# Tuning a nanobody against aspartate carbamoyltransferase

A histidine on one helix of this Pseudomonadota aspartate carbamoyltransferase offers a binder both a ring to lean on and a hydrogen-bonding partner. Every structure here is predicted, and each outcome is calculated from the modelled interface, with nothing measured.

Target: MSQTTHVFERTPDGGVQKVVLKDGADPAQLRLVRQHLQDIGDQFAKGDFSGPETIHGHDMPGLEALRQAKPGEMSVKYADLQNGAQLQFIASRPELIHALHSWIGAQLGDHGKDAVEGHSAHHHSMH

Starting nanobody: QVQLQESGGGLVQPGGSLRLSCAASGTLIELLPSGWYRQAPGKERELVASINYFDRTKYAESVEGRFTISRDNVKNTLYLQMNSLKPEDTAMYYCRDIMRNSWGQGTQVTVSS

In silico complex, binder last:
Amino acid sequence: MSQTTHVFERTPDGGVQKVVLKDGADPAQLRLVRQHLQDIGDQFAKGDFSGPETIHGHDMPGLEALRQAKPGEMSVKYADLQNGAQLQFIASRPELIHALHSWIGAQLGDHGKDAVEGHSAHHHSMH
Amino acid sequence: QVQLQESGGGLVQPGGSLRLSCAASGTLIELLPSGWYRQAPGKERELVASINYFDRTKYAESVEGRFTISRDNVKNTLYLQMNSLKPEDTAMYYCRDIMRNSWGQGTQVTVSS
């Protein structure tokens, strides 16, 4: 009964996350999808990956390196899609790009060795 | 306002079973890359099980084969089925969106004879 399709793509300088409603999904859920990605984008833009209760290195691959990003080293851009929303992540240093790629790989169930070449947007076609 | 609420903990004997629930409100559980975490007294929190956007799961080695994470999108709920419980599984259990930096109150699981 999934109402959404999730797309993750690695790019040379970061990555893209999209969420769109499936055909036949309740169109009222579009607001929740857009709010969800706006919230993620806001957390990334603030660099708010840390907290007093954060577990060292185990929540998500790459997260520790992302927590150490300096202002301006990473950006996130939110955009509405016709039936969903998108985040574009861009990082300025190779370590941060690798961290984003590891984070995306964890979402896809891949490990970092497979991720860069095997996940072009054209090949993935959305579910 | 997005909220995740844990329940289903309790006192159980070794070898017993429990099913934890994590009810979502203000969002769709399918939008969250979600996990169950636990913290025993005096120890750091650890990931127990996770489920990603594509229903791919991961488990801590100490619980592999005994615990099962699942998601019910109709009930908007994340579950942790815990079988063959051991005293070492005694802990406060938390669900959360892996991307968020906050924790709820959790639900206590106590395994003792």

Numbering runs sequentially along each chain, with no antibody scheme, and mutations are always in the nanobody. At the start, its Leu31 packs on that histidine, target His36, and Leu28 rests on the same helix. Its Tyr53 and Phe54 cover target His6 and Phe8 on a strand, while Met99 meets target Phe44.

## The CDR loops and the target's helices and strand

With Arg96Ser, Ile98Leu and Asn101Thr together, predicted affinity falls. The pose shifts, moving residue 98 from target Met60 to Ile55. Asn101 hydrogen-bonds to the backbone of target Ser50, whereas the shorter threonine only grazes that residue, a plausible cost. Neither side chain at 96 makes steady contact.

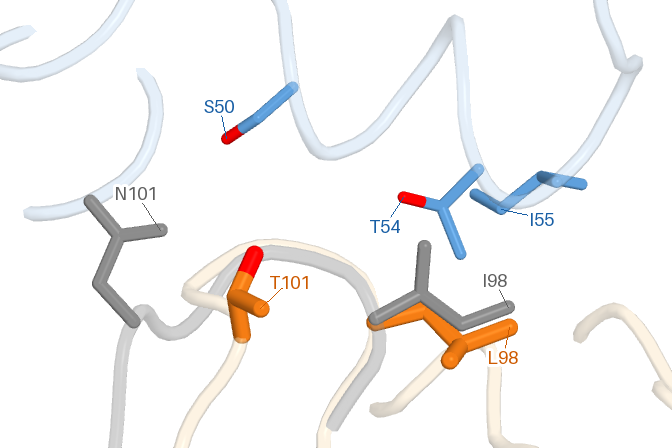
Ile98Leu and Asn101Thr near target Ser50, Thr54 and Ile55, with old side chains gray, new ones orange and target residues blue. In every panel, a dashed line is a polar contact in that particular model; a bond that most other predictions lack is treated as absent in the text.

Phe54Leu plus Arg96Leu lowers predicted affinity sharply, leaving no reliable pose. Phe54 normally packs against target His6, Phe8 and Gln107, and leucine may not replace its flat ring. Arg96 has no steady partner, but could still share the blame.

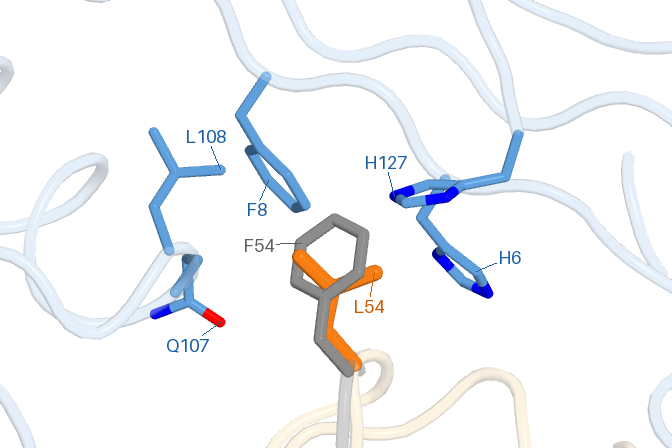
Phe54Leu beside target His6, Phe8, Gln107 and Leu108.

Predicted affinity decreases with Asn52Arg. The asparagine hydrogen-bonds to the backbone of target Ala106. Arginine instead reaches Gly57 and the backbone of Thr54 in a different pose, suggesting that its length suits the original arrangement poorly.

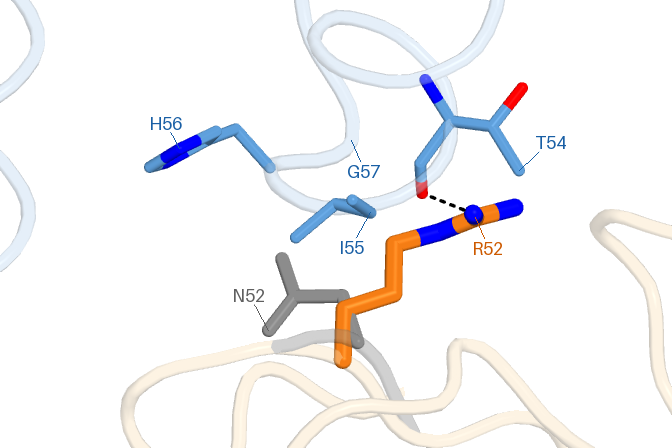
Asn52Arg beside target Thr54, Ile55, His56 and Gly57.

Leu32Lys brings a steep fall in predicted affinity. The nanobody's Leu32 only brushes target His36, so contacts hardly explain why the complex becomes uncertain. The leucine may support CDR1's shape.

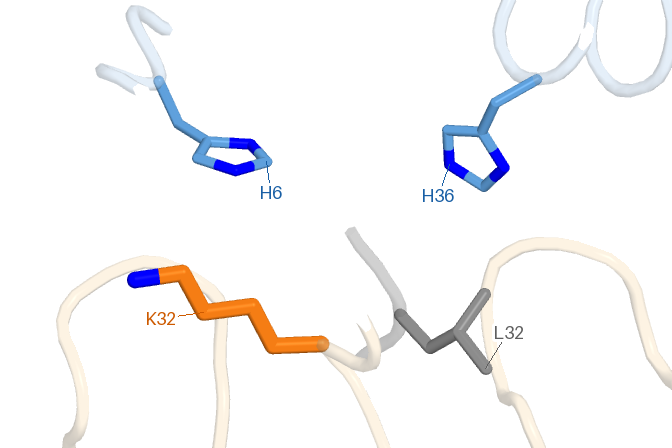
Leu32Lys near target His6 and His36.

Pairing Tyr53Met with Arg100Tyr leaves predicted affinity about level. In a different pose, residue 53 trades target His6 and Phe8 for Ile55 and His111. Tyr100 packs on and hydrogen-bonds to target Asp39, which arginine only grazes. Gains and losses may cancel, and the starting nanobody remains the working design.

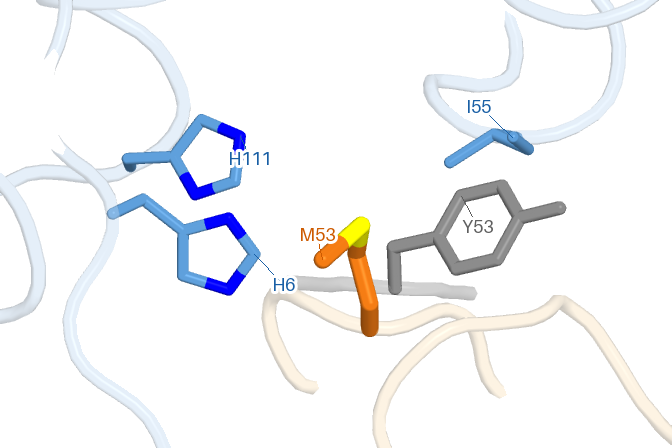
Tyr53Met with target His6, Ile55 and His111.

Predicted affinity rises with Pro33Val, Tyr53Trp and Met99Tyr, and all three are carried forward. The pose shifts, and the nanobody's Val33 meets target Ile55, where proline has no steady partner. Trp53 keeps target His6 and Phe8 while adding Gln17, Ile40, Trp103 and Gln107. Tyr99 keeps target Phe44, adds Ile40, Gly51 and Pro52, and hydrogen-bonds to Trp103. Aromatic rings plausibly suit this largely hydrophobic patch, though no single mutation can take the credit.

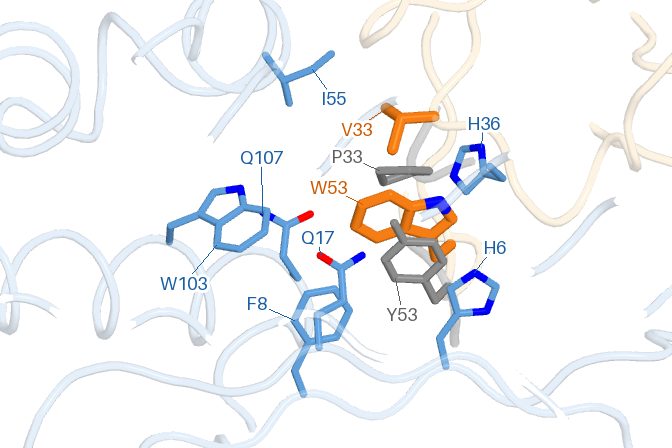
Tyr53Trp and Pro33Val with target His6, Phe8, Ile55, Trp103 and Gln107.

Adding Ser34Ile and Ile98Val increases predicted affinity again, so both join the working design. Residue 34 makes no steady contact before or after. The smaller Val98 keeps target Gly51 but releases Thr54 and Ile55, while the nanobody's Lys58 exchanges a backbone hydrogen bond to target Ile55 for a salt bridge with Asp59. These contacts do not clearly explain the gain.

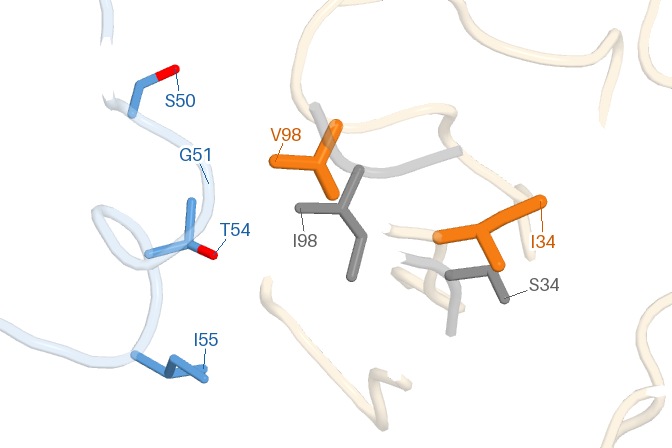
Ile98Val and Ser34Ile near target Ser50, Gly51, Thr54 and Ile55.

For Leu28Ser with Tyr99Lys, predicted affinity falls a long way, and no dependable pose emerges. Serine is too small to copy Leu28's packing on target Gln29 and Leu32. Lysine would put a charge where Tyr99 lies among target Ile40, Phe44 and Phe49. Either could be responsible.

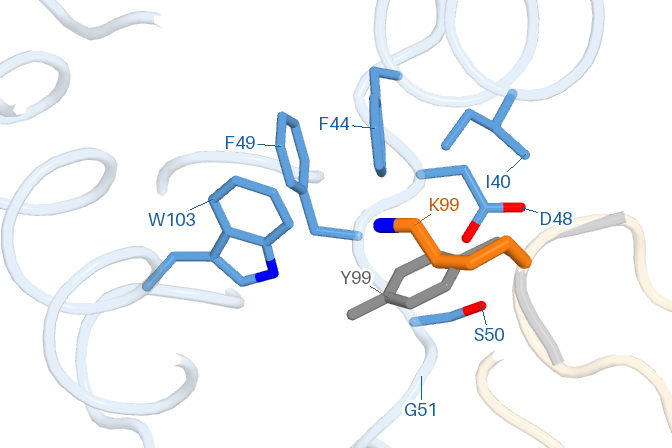
Tyr99Lys with target Ile40, Phe44, Phe49 and Trp103.

## The target's N-terminus and the His36 helix

Glu30Met and Trp53Tyr together decrease predicted affinity. Methionine still packs on target Gln3, but cannot make glutamate's side-chain hydrogen bonds to Thr4 and the nearby backbone. Tyr53 keeps only target His6 and Phe8, and Tyr99 loses its contact with target Phe44 and its hydrogen bond to Trp103. The lost polar grip is one likely contributor.

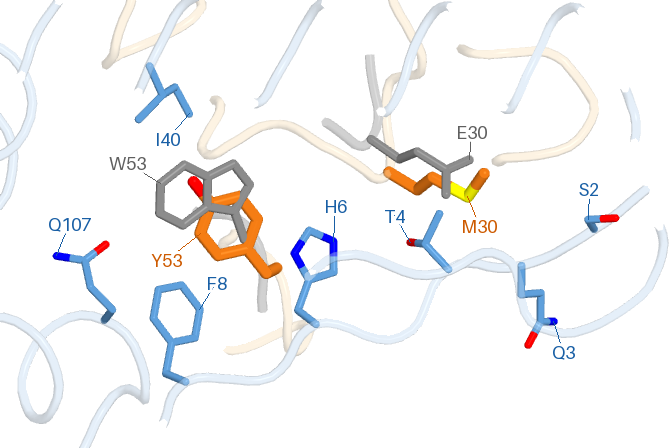
Trp53Tyr and Glu30Met with target Ser2, Gln3, Thr4, His6 and Phe8.

Predicted affinity falls with Leu31Ile alone. Isoleucine preserves leucine's packing on target Val33 and His36 and its backbone hydrogen bond to His36, even adding Thr4 and His6. The contacts give no clear reason, but branching closer to the backbone may fit less comfortably.

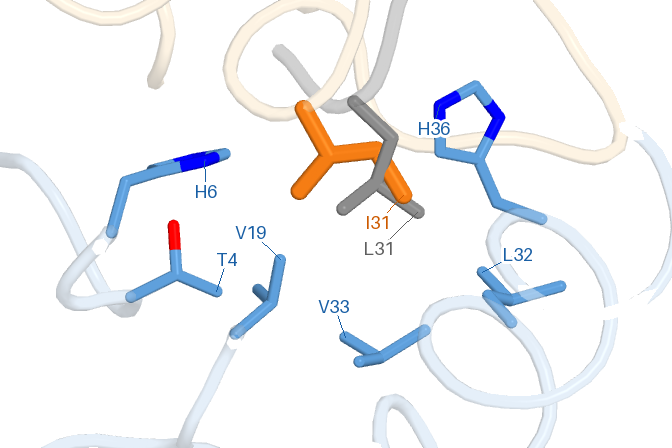
Leu31Ile among target Thr4, His6, Val33 and His36.

Leu31Phe produces a large decrease in predicted affinity. The model cannot place the nanobody with confidence, perhaps because the ring overfills leucine's space beside target Val33 and His36. Hydrophobicity alone seems insufficient here.

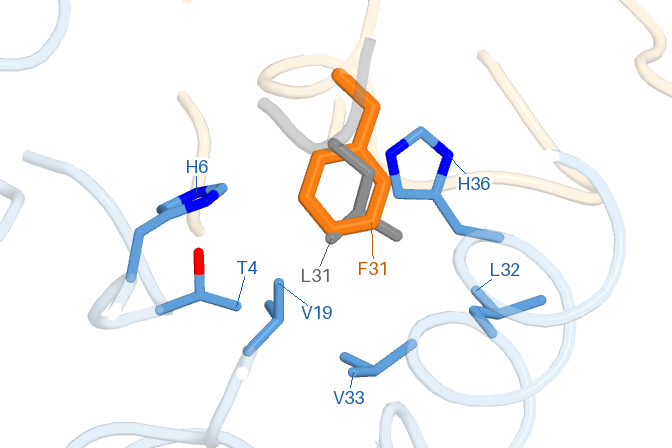
Leu31Phe among target Val19, Leu32, Val33 and His36.

Combining Leu31Lys, Asn52Val and Arg56Lys makes predicted affinity fall steeply, again without a trustworthy pose. By now Asn52 only skims target Gln107, and Arg56 skims Gly109 and Asp110. A charge in Leu31's snug site is the natural suspect, although this design does not isolate it.

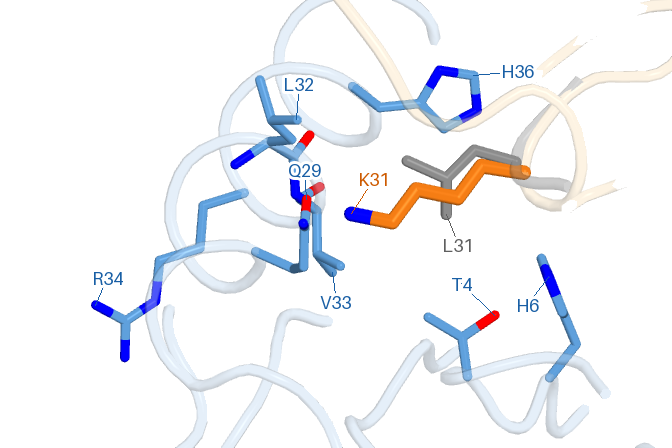
Leu31Lys near target Leu32, Val33 and His36.

With Arg96His and Arg100His, predicted affinity decreases. Residue 96 only grazes target Thr54 either way. His100 packs on target His36 and Asp39, but replaces arginine's salt bridge to Asp39 with a hydrogen bond, and the nanobody's Lys58 loses its bridge to target Asp59. Histidine is mostly neutral, so weaker charge pairing could explain the result.

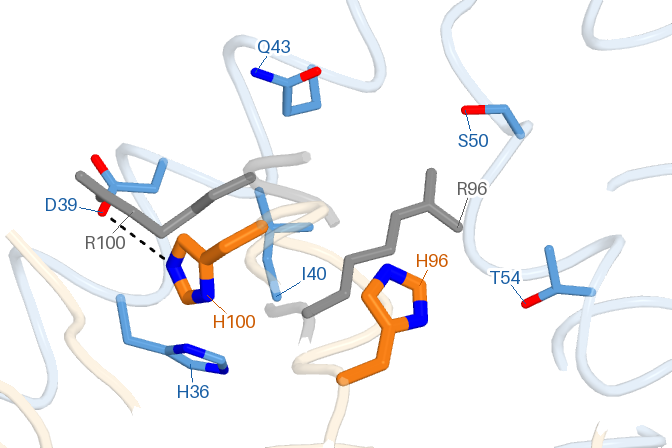
Arg100His and Arg96His with target His36, Asp39, Ser50 and Thr54.

## The His6 strand and the Glu53 loop

Trp53Leu raises predicted affinity and enters the working design. Leucine keeps target His6 and Phe8 but gives up Ile40, Trp103 and Gln107. As the pose shifts, the nanobody's framework Tyr37 packs on and hydrogen-bonds to target Glu53, and Lys58 trades its salt bridge for a bond to that glutamate's backbone. Tyr99 also loses its hydrogen bond to target Trp103. The smaller side chain may let the whole nanobody seat better.

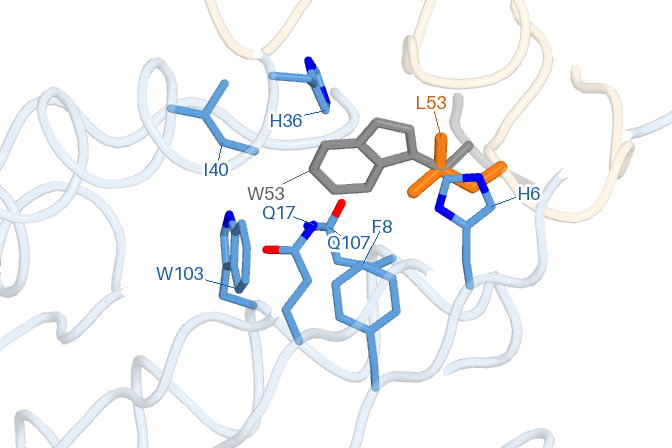
Trp53Leu with target His6, Phe8, Ile40, Trp103 and Gln107.

Predicted affinity falls sharply with Gly26Tyr, Thr27Asp and Asn52Asp. Asp27 hydrogen-bonds to target His36, which threonine only brushes, but Tyr26 and Asp52 lose the light contacts of the residues they replace. The pose shifts, and Tyr37 and Lys58 both release target Glu53, which may outweigh the new bond.

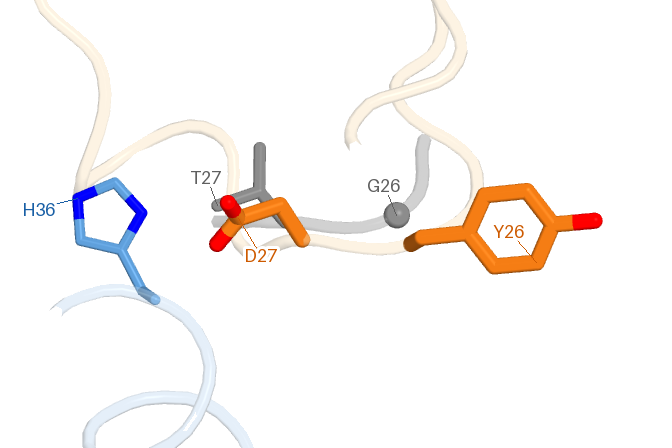
Thr27Asp and Gly26Tyr near target His36.

Gly26Asp, Leu32Phe and Leu53Phe together cause a large fall in predicted affinity, with no convincing pose. The nanobody's Gly26 and Leu32 have only glancing contacts, so replacing them may disturb CDR1 itself. Phenylalanine might also alter Leu53's fit against target His6 and Phe8, but the effects cannot be separated.

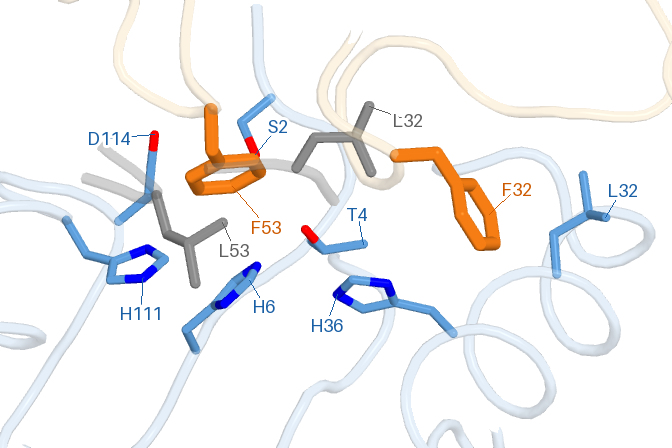
Leu53Phe and Leu32Phe with target Thr4, His6, Leu32 and His36.

## The whole interface

The best design overall carries Pro33Val, Ser34Ile, Tyr53Leu, Ile98Val and Met99Tyr. Its predicted affinity is far above the starting nanobody's, and its interface is modelled with confidence.

Final nanobody: QVQLQESGGGLVQPGGSLRLSCAASGTLIELLVIGWYRQAPGKERELVASINLFDRTKYAESVEGRFTISRDNVKNTLYLQMNSLKPEDTAMYYCRDVYRNSWGQGTQVTVSS

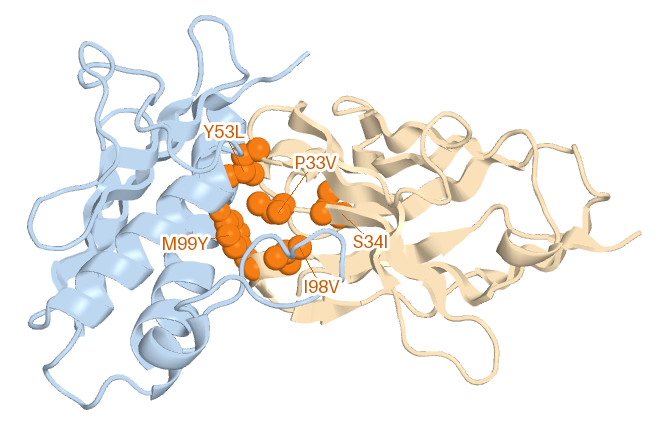
The final complex, with the target pale blue, the nanobody pale orange and side chains that differ from the start as orange spheres.

The predictions favor hydrophobic side chains of the right shape. Leucines at nanobody positions 28 and 31 line the His36 helix, with 31 preferring leucine over both isoleucine and phenylalanine. Leu53 and Phe54 cover target His6 and Phe8, and leucine outdoes tryptophan at 53 despite touching less. In CDR3, a compact Val98 sits against target Ser50 and Gly51, while aromatic Tyr99 packs among Ile40, Phe44, Trp103 and Gln107.

Around that core, the models favor matched polar partners. The nanobody's Glu30 hydrogen-bonds to the target's N-terminus, Arg100 forms a salt bridge with target Asp39, and Tyr37, Lys58 and Arg96 converge on target Glu53.

The predictions argue against lysine at nanobody position 32 and arginine at 52. Less certainly, since these come from combined mutations, they discourage charge at 31 or 99, shrinking Leu28 or Phe54, and replacing Gly26.